# Mutating an antibody Fv against gacHH

The target was gacHH, a Rho GTPase-activating protein from *Dictyostelium discoideum*. The site spanned several helices and their neighboring loops, with lysines and arginines set among polar and nonpolar side chains.

Target sequence: SNKESLPFRRDVIEKVINHLRENSLDTEGIFRLSGNMESVRGIVKSFAHGEPNLSFEVHNISNALKHYLRSLDPPLIPYEFFLMLLDARKNEDAETIRNIFWKIPSDNRVVLTLLVDLMVKISENSNVNKMNSKNLSIVFGPTILKPRTPTLDRMALMTETQLQCGIIQTFIEDFHYIF

Starting Fv: VH: EVQLVESGGDLVQPGGSLRLSCAASGFTFSSYWMNWVRQAPGKGLEWVSFISSDSSTIWYADSVKGRFTISRDNAKKSLYLQMTSLRAEDTAVYYCARGDWEYFDLWGQGTLVTVSS VL: EIVMTQSPATLSVSPGERATLSCRASQSVGSNLAWYQQKPGQAPRRLIYGASTRATGIPARFSGSGSGTEFTLTISSLQSEDFAIYYCQQYYDWPPTFGGGTKVEIK

Predicted structure:
């Protein structure tokens, strides 16, 4: 396993997402702009220990959530769904993406629903926060959807990254159909 | 005070390699998406490559895929472009560009790459 | 990829006159359109983003309009420093693409 992998804590992620829903919709560059890395590391540690410390500036919280999700092993979308989702996106098949989503384990589905709903709300306010569905997909594509064994083929990696981002963009734009 | 300074442009033969650097100052480099944009002599602008603030997302123009590699070092406030298998059509001024969104709000002065035998 | 077409290629205008530059996208880009000014030997400078929002420090004589596939940059009273090449750029979809430019020169 990844030596820095962190445990999946549904209740922690729910608290963090709810905090961001209440505090980030008007924040320019949310999930794109960096936070203070020392603060971010401390916040990520609090997530891993089950006691999220949300008494920080909102960019530190959003960056901590990104880093926490990136550190999960298995990832938020379990490895076995990676190739199926990429293939469905390649075929532009939103119905199949929806069917795959509903096969994901219940705890992961709840968290993914809350996360994507947050992204929908942010994108609906993009005139203010400057984060549309495309930009959010760039942030979250490789964060929550990744292969068990990363390819070393540079051309394949480029294609995978485009498809990963495309899947997240589909989740946001077709939220009410898929979720 | 806020600036981007490119370096590393040179005359190289077709098939050659070159590494471009871009030094950032006066702003929090790690908070910004960064790009390379090029301009052939007497021609228009062409986007080349993109890297997100934490390097988790990287994209390339089709014309350079497989030959160019973008990278960044946030501790050194530096952006890089490693170019290989260079062709005559890669001859251009290469600009380092800061992304505010997907449009470019800060540009360096450019570094000239000439690919000629 | 989305092709951006600018017209005219060259626009000859007297100082103090109004200049109107056109940009067309091959498919709808909504309002995801930026305009840049470039003077000889210099890097581009962003003028407008979001089709119509002036960047900080850009004089009020520059205005942008349009949405979807048709966009216009207007310079309401041309100054001597405004003679340059102007580029539009869409940022709706990857890759970001630029128009071929409109050179604004002294009539």

All structures and binding effects described here were computed, and none was measured. Residues are numbered sequentially along each chain, without an antibody numbering scheme. Each round mutated the template, meaning the best design so far.

## Round 1: heavy-chain W59Y and light-chain Y92D/D93Y

These mutations changed an aromatic in CDR-H2 and swapped two neighbors in CDR-L3. The starting Fv had no reliable pose, so the old residues had no assignable contacts. Predicted binding came out on a par with the template, and just as poor. The variant also lacked a reliable pose and was set aside.

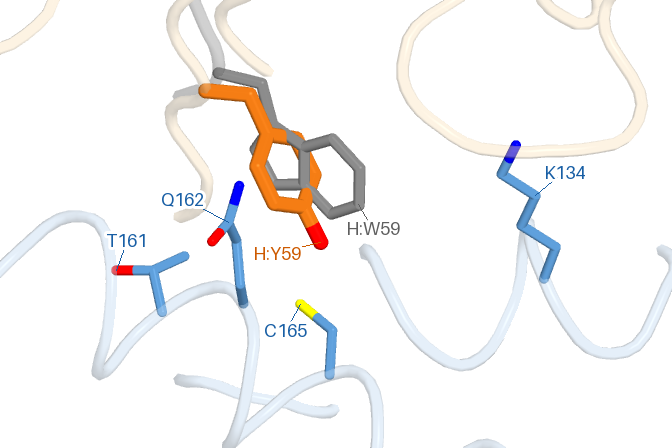
Heavy-chain W59Y with target K134, T161, Q162 and C165; close-ups show old side chains in gray, new ones in orange and target residues in blue. Here and below, any dashes link polar atoms that lie close in one sampled model; the text follows the consensus of the predictions, so the two can differ.

## Round 2: heavy-chain S55D/T57Y/W59Y

This variant was also built from the starting Fv, changing three CDR-H2 residues with no defined partners. It was predicted to bind neither more strongly nor more weakly. Its placement remained uncertain, and the template stood.

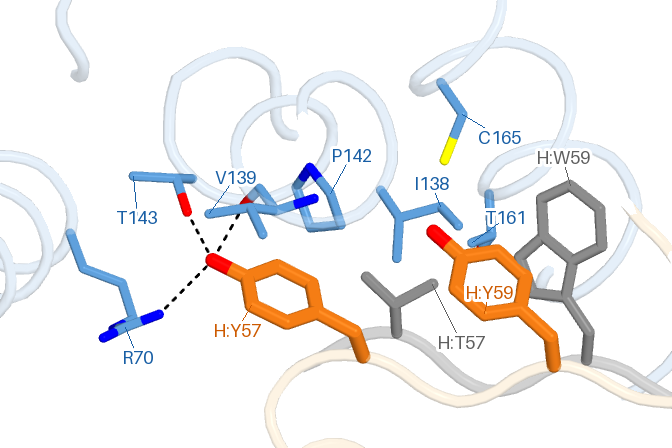
Heavy-chain T57Y/W59Y with target R70, I138, P142, T161 and C165.

## Round 3: heavy-chain S53D/T57V/W59Y

Another combination went into the same, still unplaced loop. Given these mutations, predicted binding rose, and the variant became the template.

A defined pose emerged. Heavy-chain V57 nestled against target I138, P142, T161 and C165, heavy-chain Y59 lay against target Q162, and heavy-chain D53 grazed target R32, S34 and K66. Valine has threonine's shape with a methyl replacing the hydroxyl, which plausibly suited that largely nonpolar patch, though its contribution was not isolated.

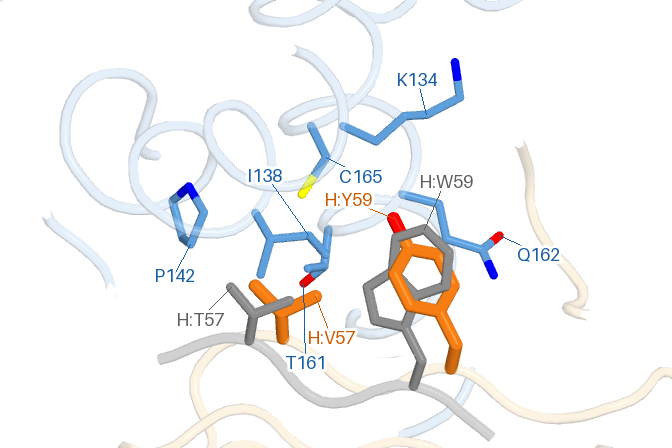
Heavy-chain T57V/W59Y with target I138, P142, T161, Q162 and C165.

## Round 4: heavy-chain D53S/V57T/G99D

Two reversions removed the lightly engaged heavy-chain D53 and the well-packed V57, while aspartate replaced G99, which had brushed target R32 from CDR-H3. Together they weakened predicted binding and were dropped. No dependable pose survived. Returning a hydroxyl to the nonpolar patch may have hurt, but the three effects could not be separated.

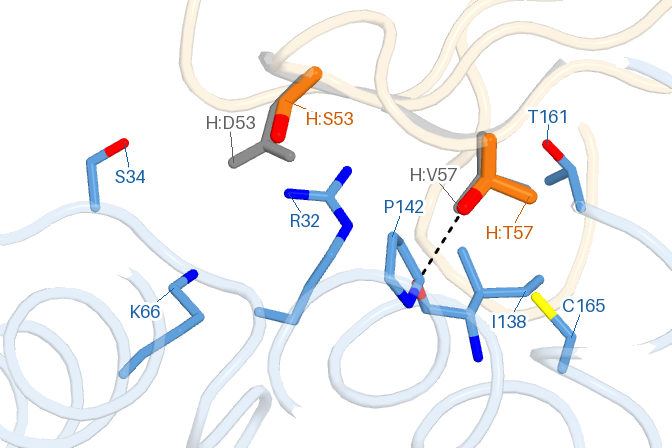
Heavy-chain D53S/V57T with target R32, S34, K66, I138, P142, T161 and C165.

## Round 5: heavy-chain D54W/V57F/D100H/W101D and light-chain N32S

Heavy-chain D54 and D100 had formed salt bridges with target R70 and R32, respectively. Heavy-chain V57 occupied the nonpolar patch, heavy-chain W101 leaned on target K134, and light-chain N32 skimmed target N132.

Introduced into the template, the mutations produced a predicted loss and were discarded. The Fv could no longer be placed reliably, perhaps because both salt bridges and established packing had been disturbed at once.

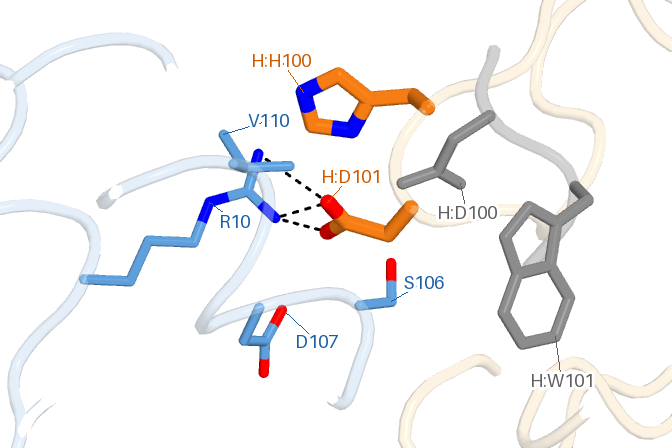
Heavy-chain D100H/W101D, with the old binder laid onto the new pose, and target R10, S106, D107 and V110.

## Round 6: heavy-chain D100W

Here only heavy-chain D100 changed, a residue that had both packed and paired with target R32. Following D100W, the modelled complex was less stable, and the template stayed. With no trustworthy pose, the cause was uncertain: lost charge pairing, the indole's bulk, or both.

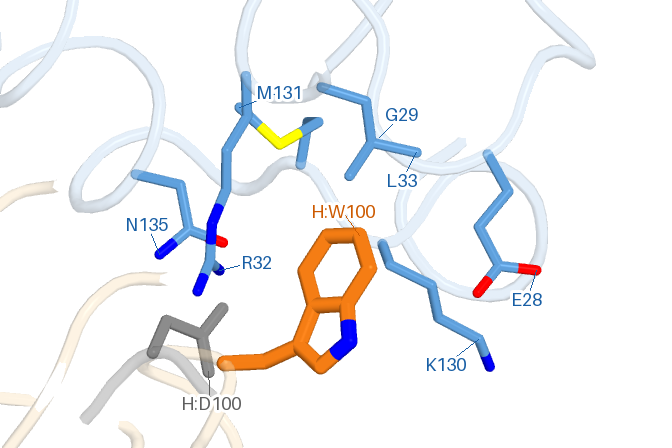
Heavy-chain D100W with target E28, R32, L33, K130, M131 and N135.

## Round 7: heavy-chain G99D and light-chain G30S/N32Y/Y92E/P96L

Heavy-chain G99 and light-chain N32 had made glancing contact with target R32 and N132, respectively. Light-chain Y92 had a backbone hydrogen bond to target K134, while light-chain G30 and P96 had no consistent partners. The computed result was a slight gain over the template, and all five mutations were carried forward.

Heavy-chain D99 now held target R32 through a salt bridge and a backbone hydrogen bond, a plausible but unisolated source of the gain. Contacts at the mutated light-chain positions were essentially unchanged. Elsewhere, heavy-chain S56 met target P142, heavy-chain W101 moved from target K134 to K130, and light-chain D93 lost its packing against target K134.

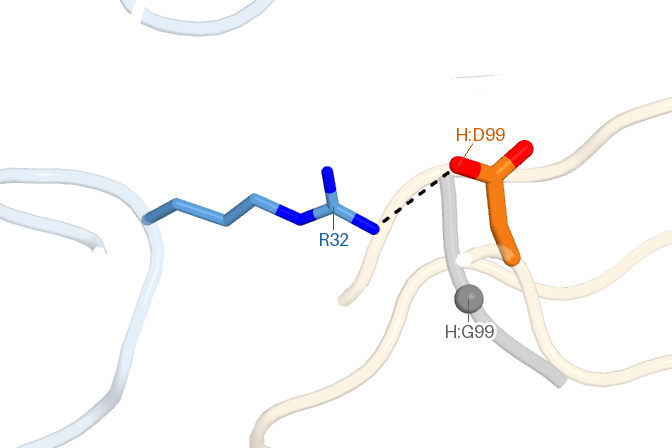
Heavy-chain G99D with target R32.

## Round 8: heavy-chain D100K and light-chain E92Y

In the new template, heavy-chain D100 only grazed target R32, and light-chain E92 kept the backbone hydrogen bond to target K134. The variant built from it was predicted to be a far weaker binder and was rejected. It had no convincing pose. A lysine near target R32 could have been repelled, although the light-chain mutation also removed an acid near a target lysine.

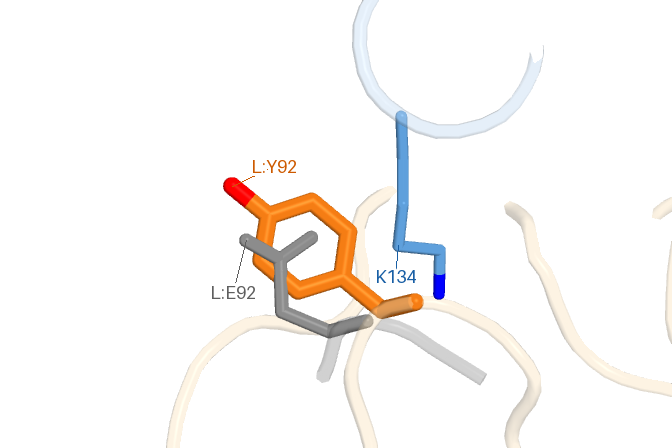
Light-chain E92Y with target K134.

## Round 9: heavy-chain G66D and light-chain S30Y/Y32D

Heavy-chain G66, in the framework, had just reached target M155. Light-chain Y32 lightly touched target N132, and light-chain S30 had no regular partner. With these mutations, predicted binding dropped, so the template was retained. The pose was too uncertain for contacts to explain the loss.

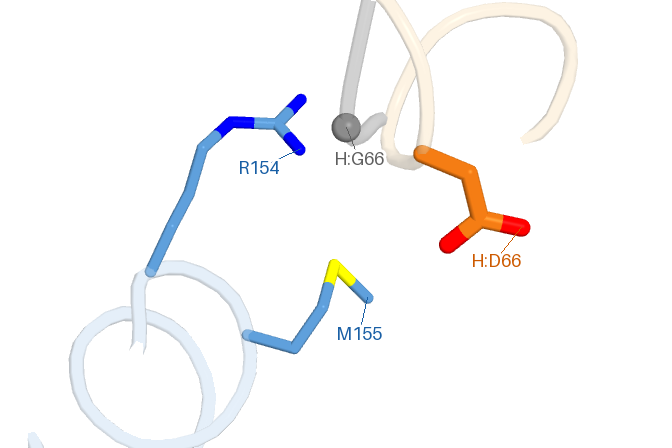
Heavy-chain G66D with target R154 and M155.

## Round 10: heavy-chain S52Y and light-chain S30Y/Y32D

The same light-chain pair came with a mutation of heavy-chain S52, which had brushed target I138. The combination greatly weakened predicted binding, left no credible pose and was dropped. Tyrosine may have crowded CDR-H2 against the target, though the light-chain pair shared by both losses was also suspect.

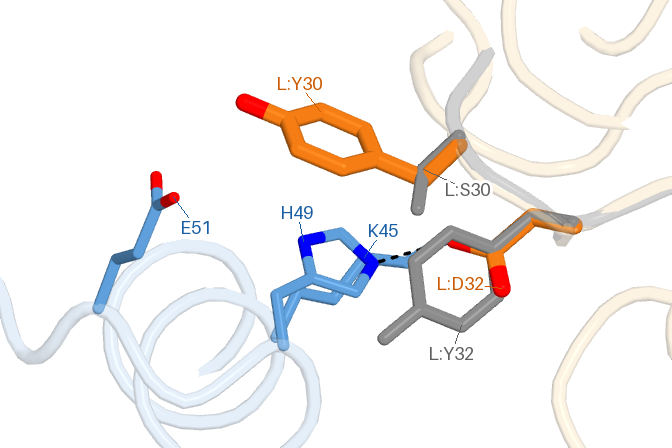
Light-chain S30Y/Y32D, with the old binder laid onto the new pose, and target K45, H49 and E51.

## Round 11: light-chain S30R/Y32D/Y91W

Light-chain S30 and Y91 had made no lasting contacts, and Y32 only a faint one with target N132. In the template, these mutations produced a large predicted gain, and the variant took its place.

All three positions engaged. Light-chain R30 formed a salt bridge with target E173, and light-chain D32 another with target K134. Light-chain W91 packed against that lysine and made a backbone hydrogen bond to it, while heavy-chain W101 picked up target L33. An acid for the lysine's charge and an indole for its aliphatic stem probably worked well together. Since light-chain D32 had also appeared in two losses, any benefit seemed to depend on the accompanying mutations.

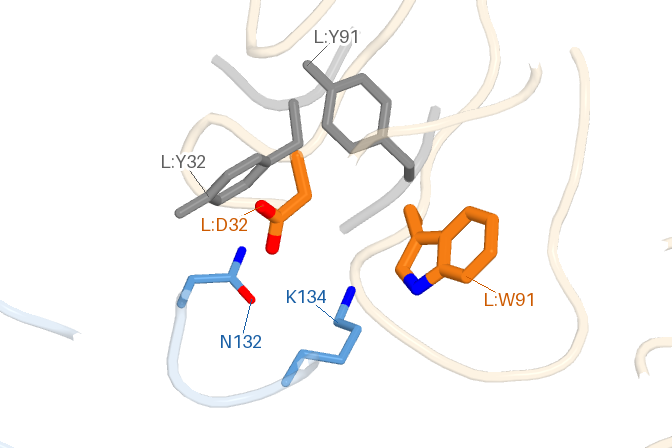
Light-chain Y32D/Y91W with target N132 and K134.

## Round 12: heavy-chain G66D

This framework mutation returned alone, with the glycine now at the fringe of target R154. Following G66D, the complex was predicted to be more stable, and the variant became the template.

The aspartate itself hardly touched target R154, but heavy-chain F68 gained a backbone hydrogen bond to that arginine. Longer-range attraction or a local backbone adjustment may have been responsible. Its presence in the losing combination of round 9 had thus been a poor guide to its effect here.

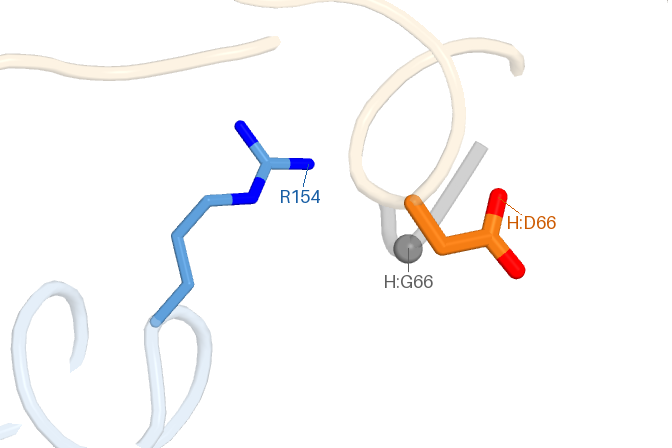
Heavy-chain G66D with target R154.

## Round 13: light-chain G50D/E92Y

Light-chain G50, in CDR-L2, had no persistent contact, and light-chain E92 only skimmed target K134. Computed binding showed a slight loss relative to the template, which was kept.

Neither new side chain added a contact. Heavy-chain W101 left target E28 but gained packing with target M131 and backbone hydrogen bonds to target R32 and N135, changes that did not clearly explain the loss. The mild effect hinted that heavy-chain D100K had done most of the damage in round 8, albeit in a different template.

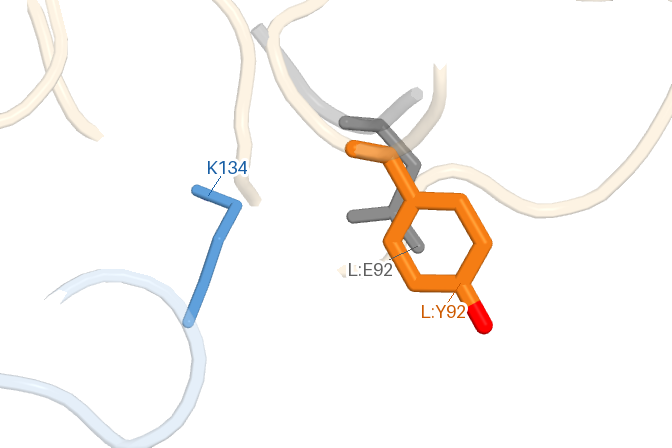
Light-chain E92Y with target K134.

## Round 14: heavy-chain S31N

Heavy-chain S31, in CDR-H1, had rested on target L33 and hydrogen-bonded to the backbone and side chain of target S34. Built from the template, the variant was predicted to be neither appreciably stronger nor weaker, and was not adopted.

Asparagine reproduced those contacts, suggesting that either small polar residue would serve. Additional contacts elsewhere, with target K134, N135 and M155, brought no evident benefit.

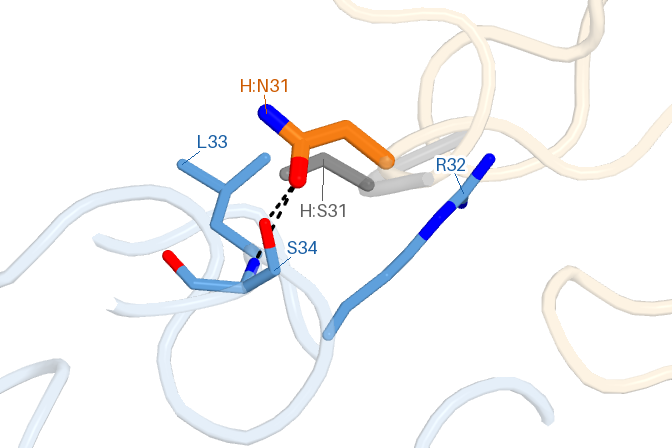
Heavy-chain S31N with target R32, L33 and S34.

## Round 15: light-chain W91Y

Light-chain W91 had packed against target K134 and I138. Given the reversion to tyrosine, predicted binding fell, and tryptophan stayed.

Tyrosine made a backbone hydrogen bond to target K134 but lacked the packing. Heavy-chain W101 also shifted from target G29 and L33 toward M131 and N135. This single mutation isolated a contribution from one of the round 11 residues, probably owed to the indole's broader surface.

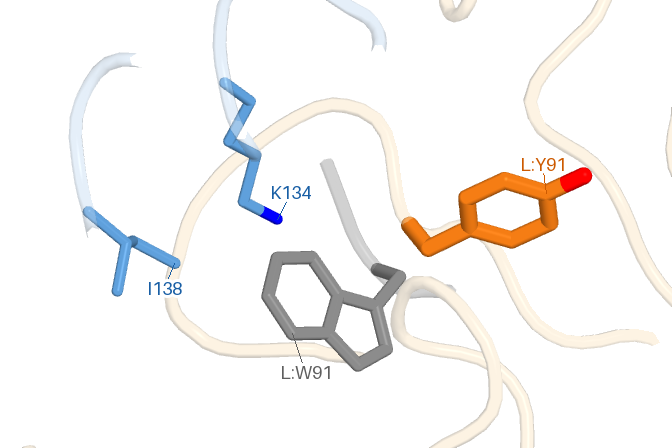
Light-chain W91Y with target K134 and I138.

## Round 16: heavy-chain E102D

Heavy-chain E102 had a hydrogen bond to target N132 and a salt bridge with target K134. Shortening it left predicted binding about unchanged, and the template stood.

Aspartate kept the bond to target N132 and traded the salt bridge for a hydrogen bond to target N135. Light-chain W91 lost its packing on target I138, while contacts formed elsewhere with target M131, K134 and M158. These exchanges apparently balanced out.

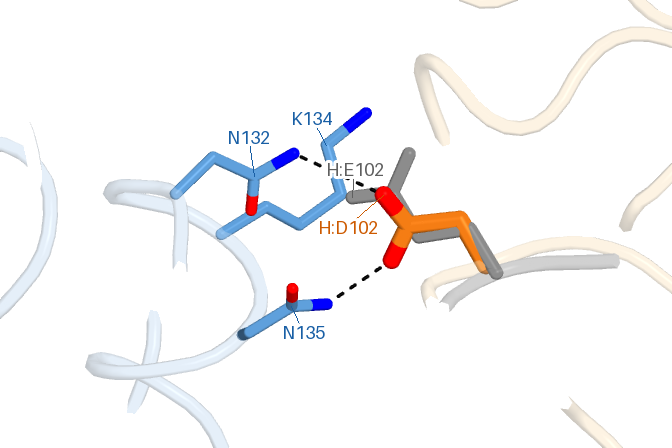
Heavy-chain E102D with target N132, K134 and N135.

## The resulting Fv and what gacHH wants from a binder

The best design came from round 12 and carried heavy-chain S53D/T57V/W59Y/G66D/G99D and light-chain G30R/N32D/Y91W/Y92E/P96L. It was predicted to bind far better than the start, with moderate confidence in its interface.

Final Fv: VH: EVQLVESGGDLVQPGGSLRLSCAASGFTFSSYWMNWVRQAPGKGLEWVSFISDDSSVIYYADSVKDRFTISRDNAKKSLYLQMTSLRAEDTAVYYCARDDWEYFDLWGQGTLVTVSS VL: EIVMTQSPATLSVSPGERATLSCRASQSVRSDLAWYQQKPGQAPRRLIYGASTRATGIPARFSGSGSGTEFTLTISSLQSEDFAIYYCQQWEDWPLTFGGGTKVEIK

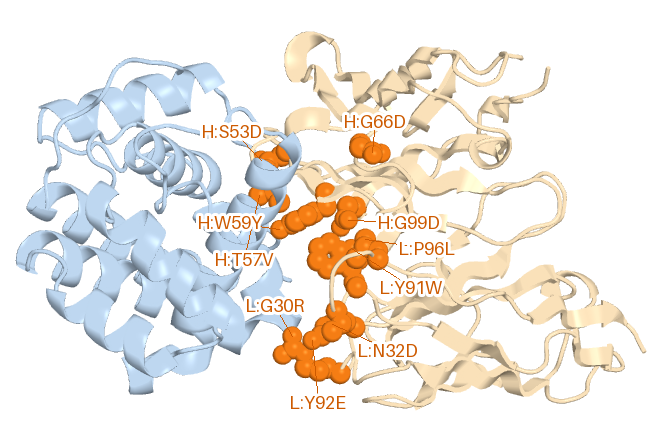
The whole final complex, with the target pale blue, the binder pale orange and side chains that differ from the start as orange spheres.

The predictions favored acids facing the target's basic residues: heavy-chain D54 at target R70, heavy-chain D99 at target R32, and light-chain D32 and heavy-chain E102 at target K134. Light-chain R30 supplied the opposite pairing with target E173. Single mutations supported aspartate over glycine at heavy-chain 66, near target R154, and over tryptophan at heavy-chain 100.

For packing, they favored tryptophan at light-chain 91 and, on evidence from combined mutations only, a compact valine at heavy-chain 57. Heavy-chain W33 and F50, never varied, covered target I138. Heavy-chain W101 lay across the loop bearing target R32, and heavy-chain Y60 and K65 reached the helix bearing target R154. Heavy-chain 31 accepted serine or asparagine, and heavy-chain 102 either acid.

The predictions disfavored replacing heavy-chain D100 with bulky or basic residues, and shrinking light-chain W91 to tyrosine. Aromatics at heavy-chain 52, 54 or 57, or at light-chain 30, never appeared in an improved design, although each was tried only alongside other mutations.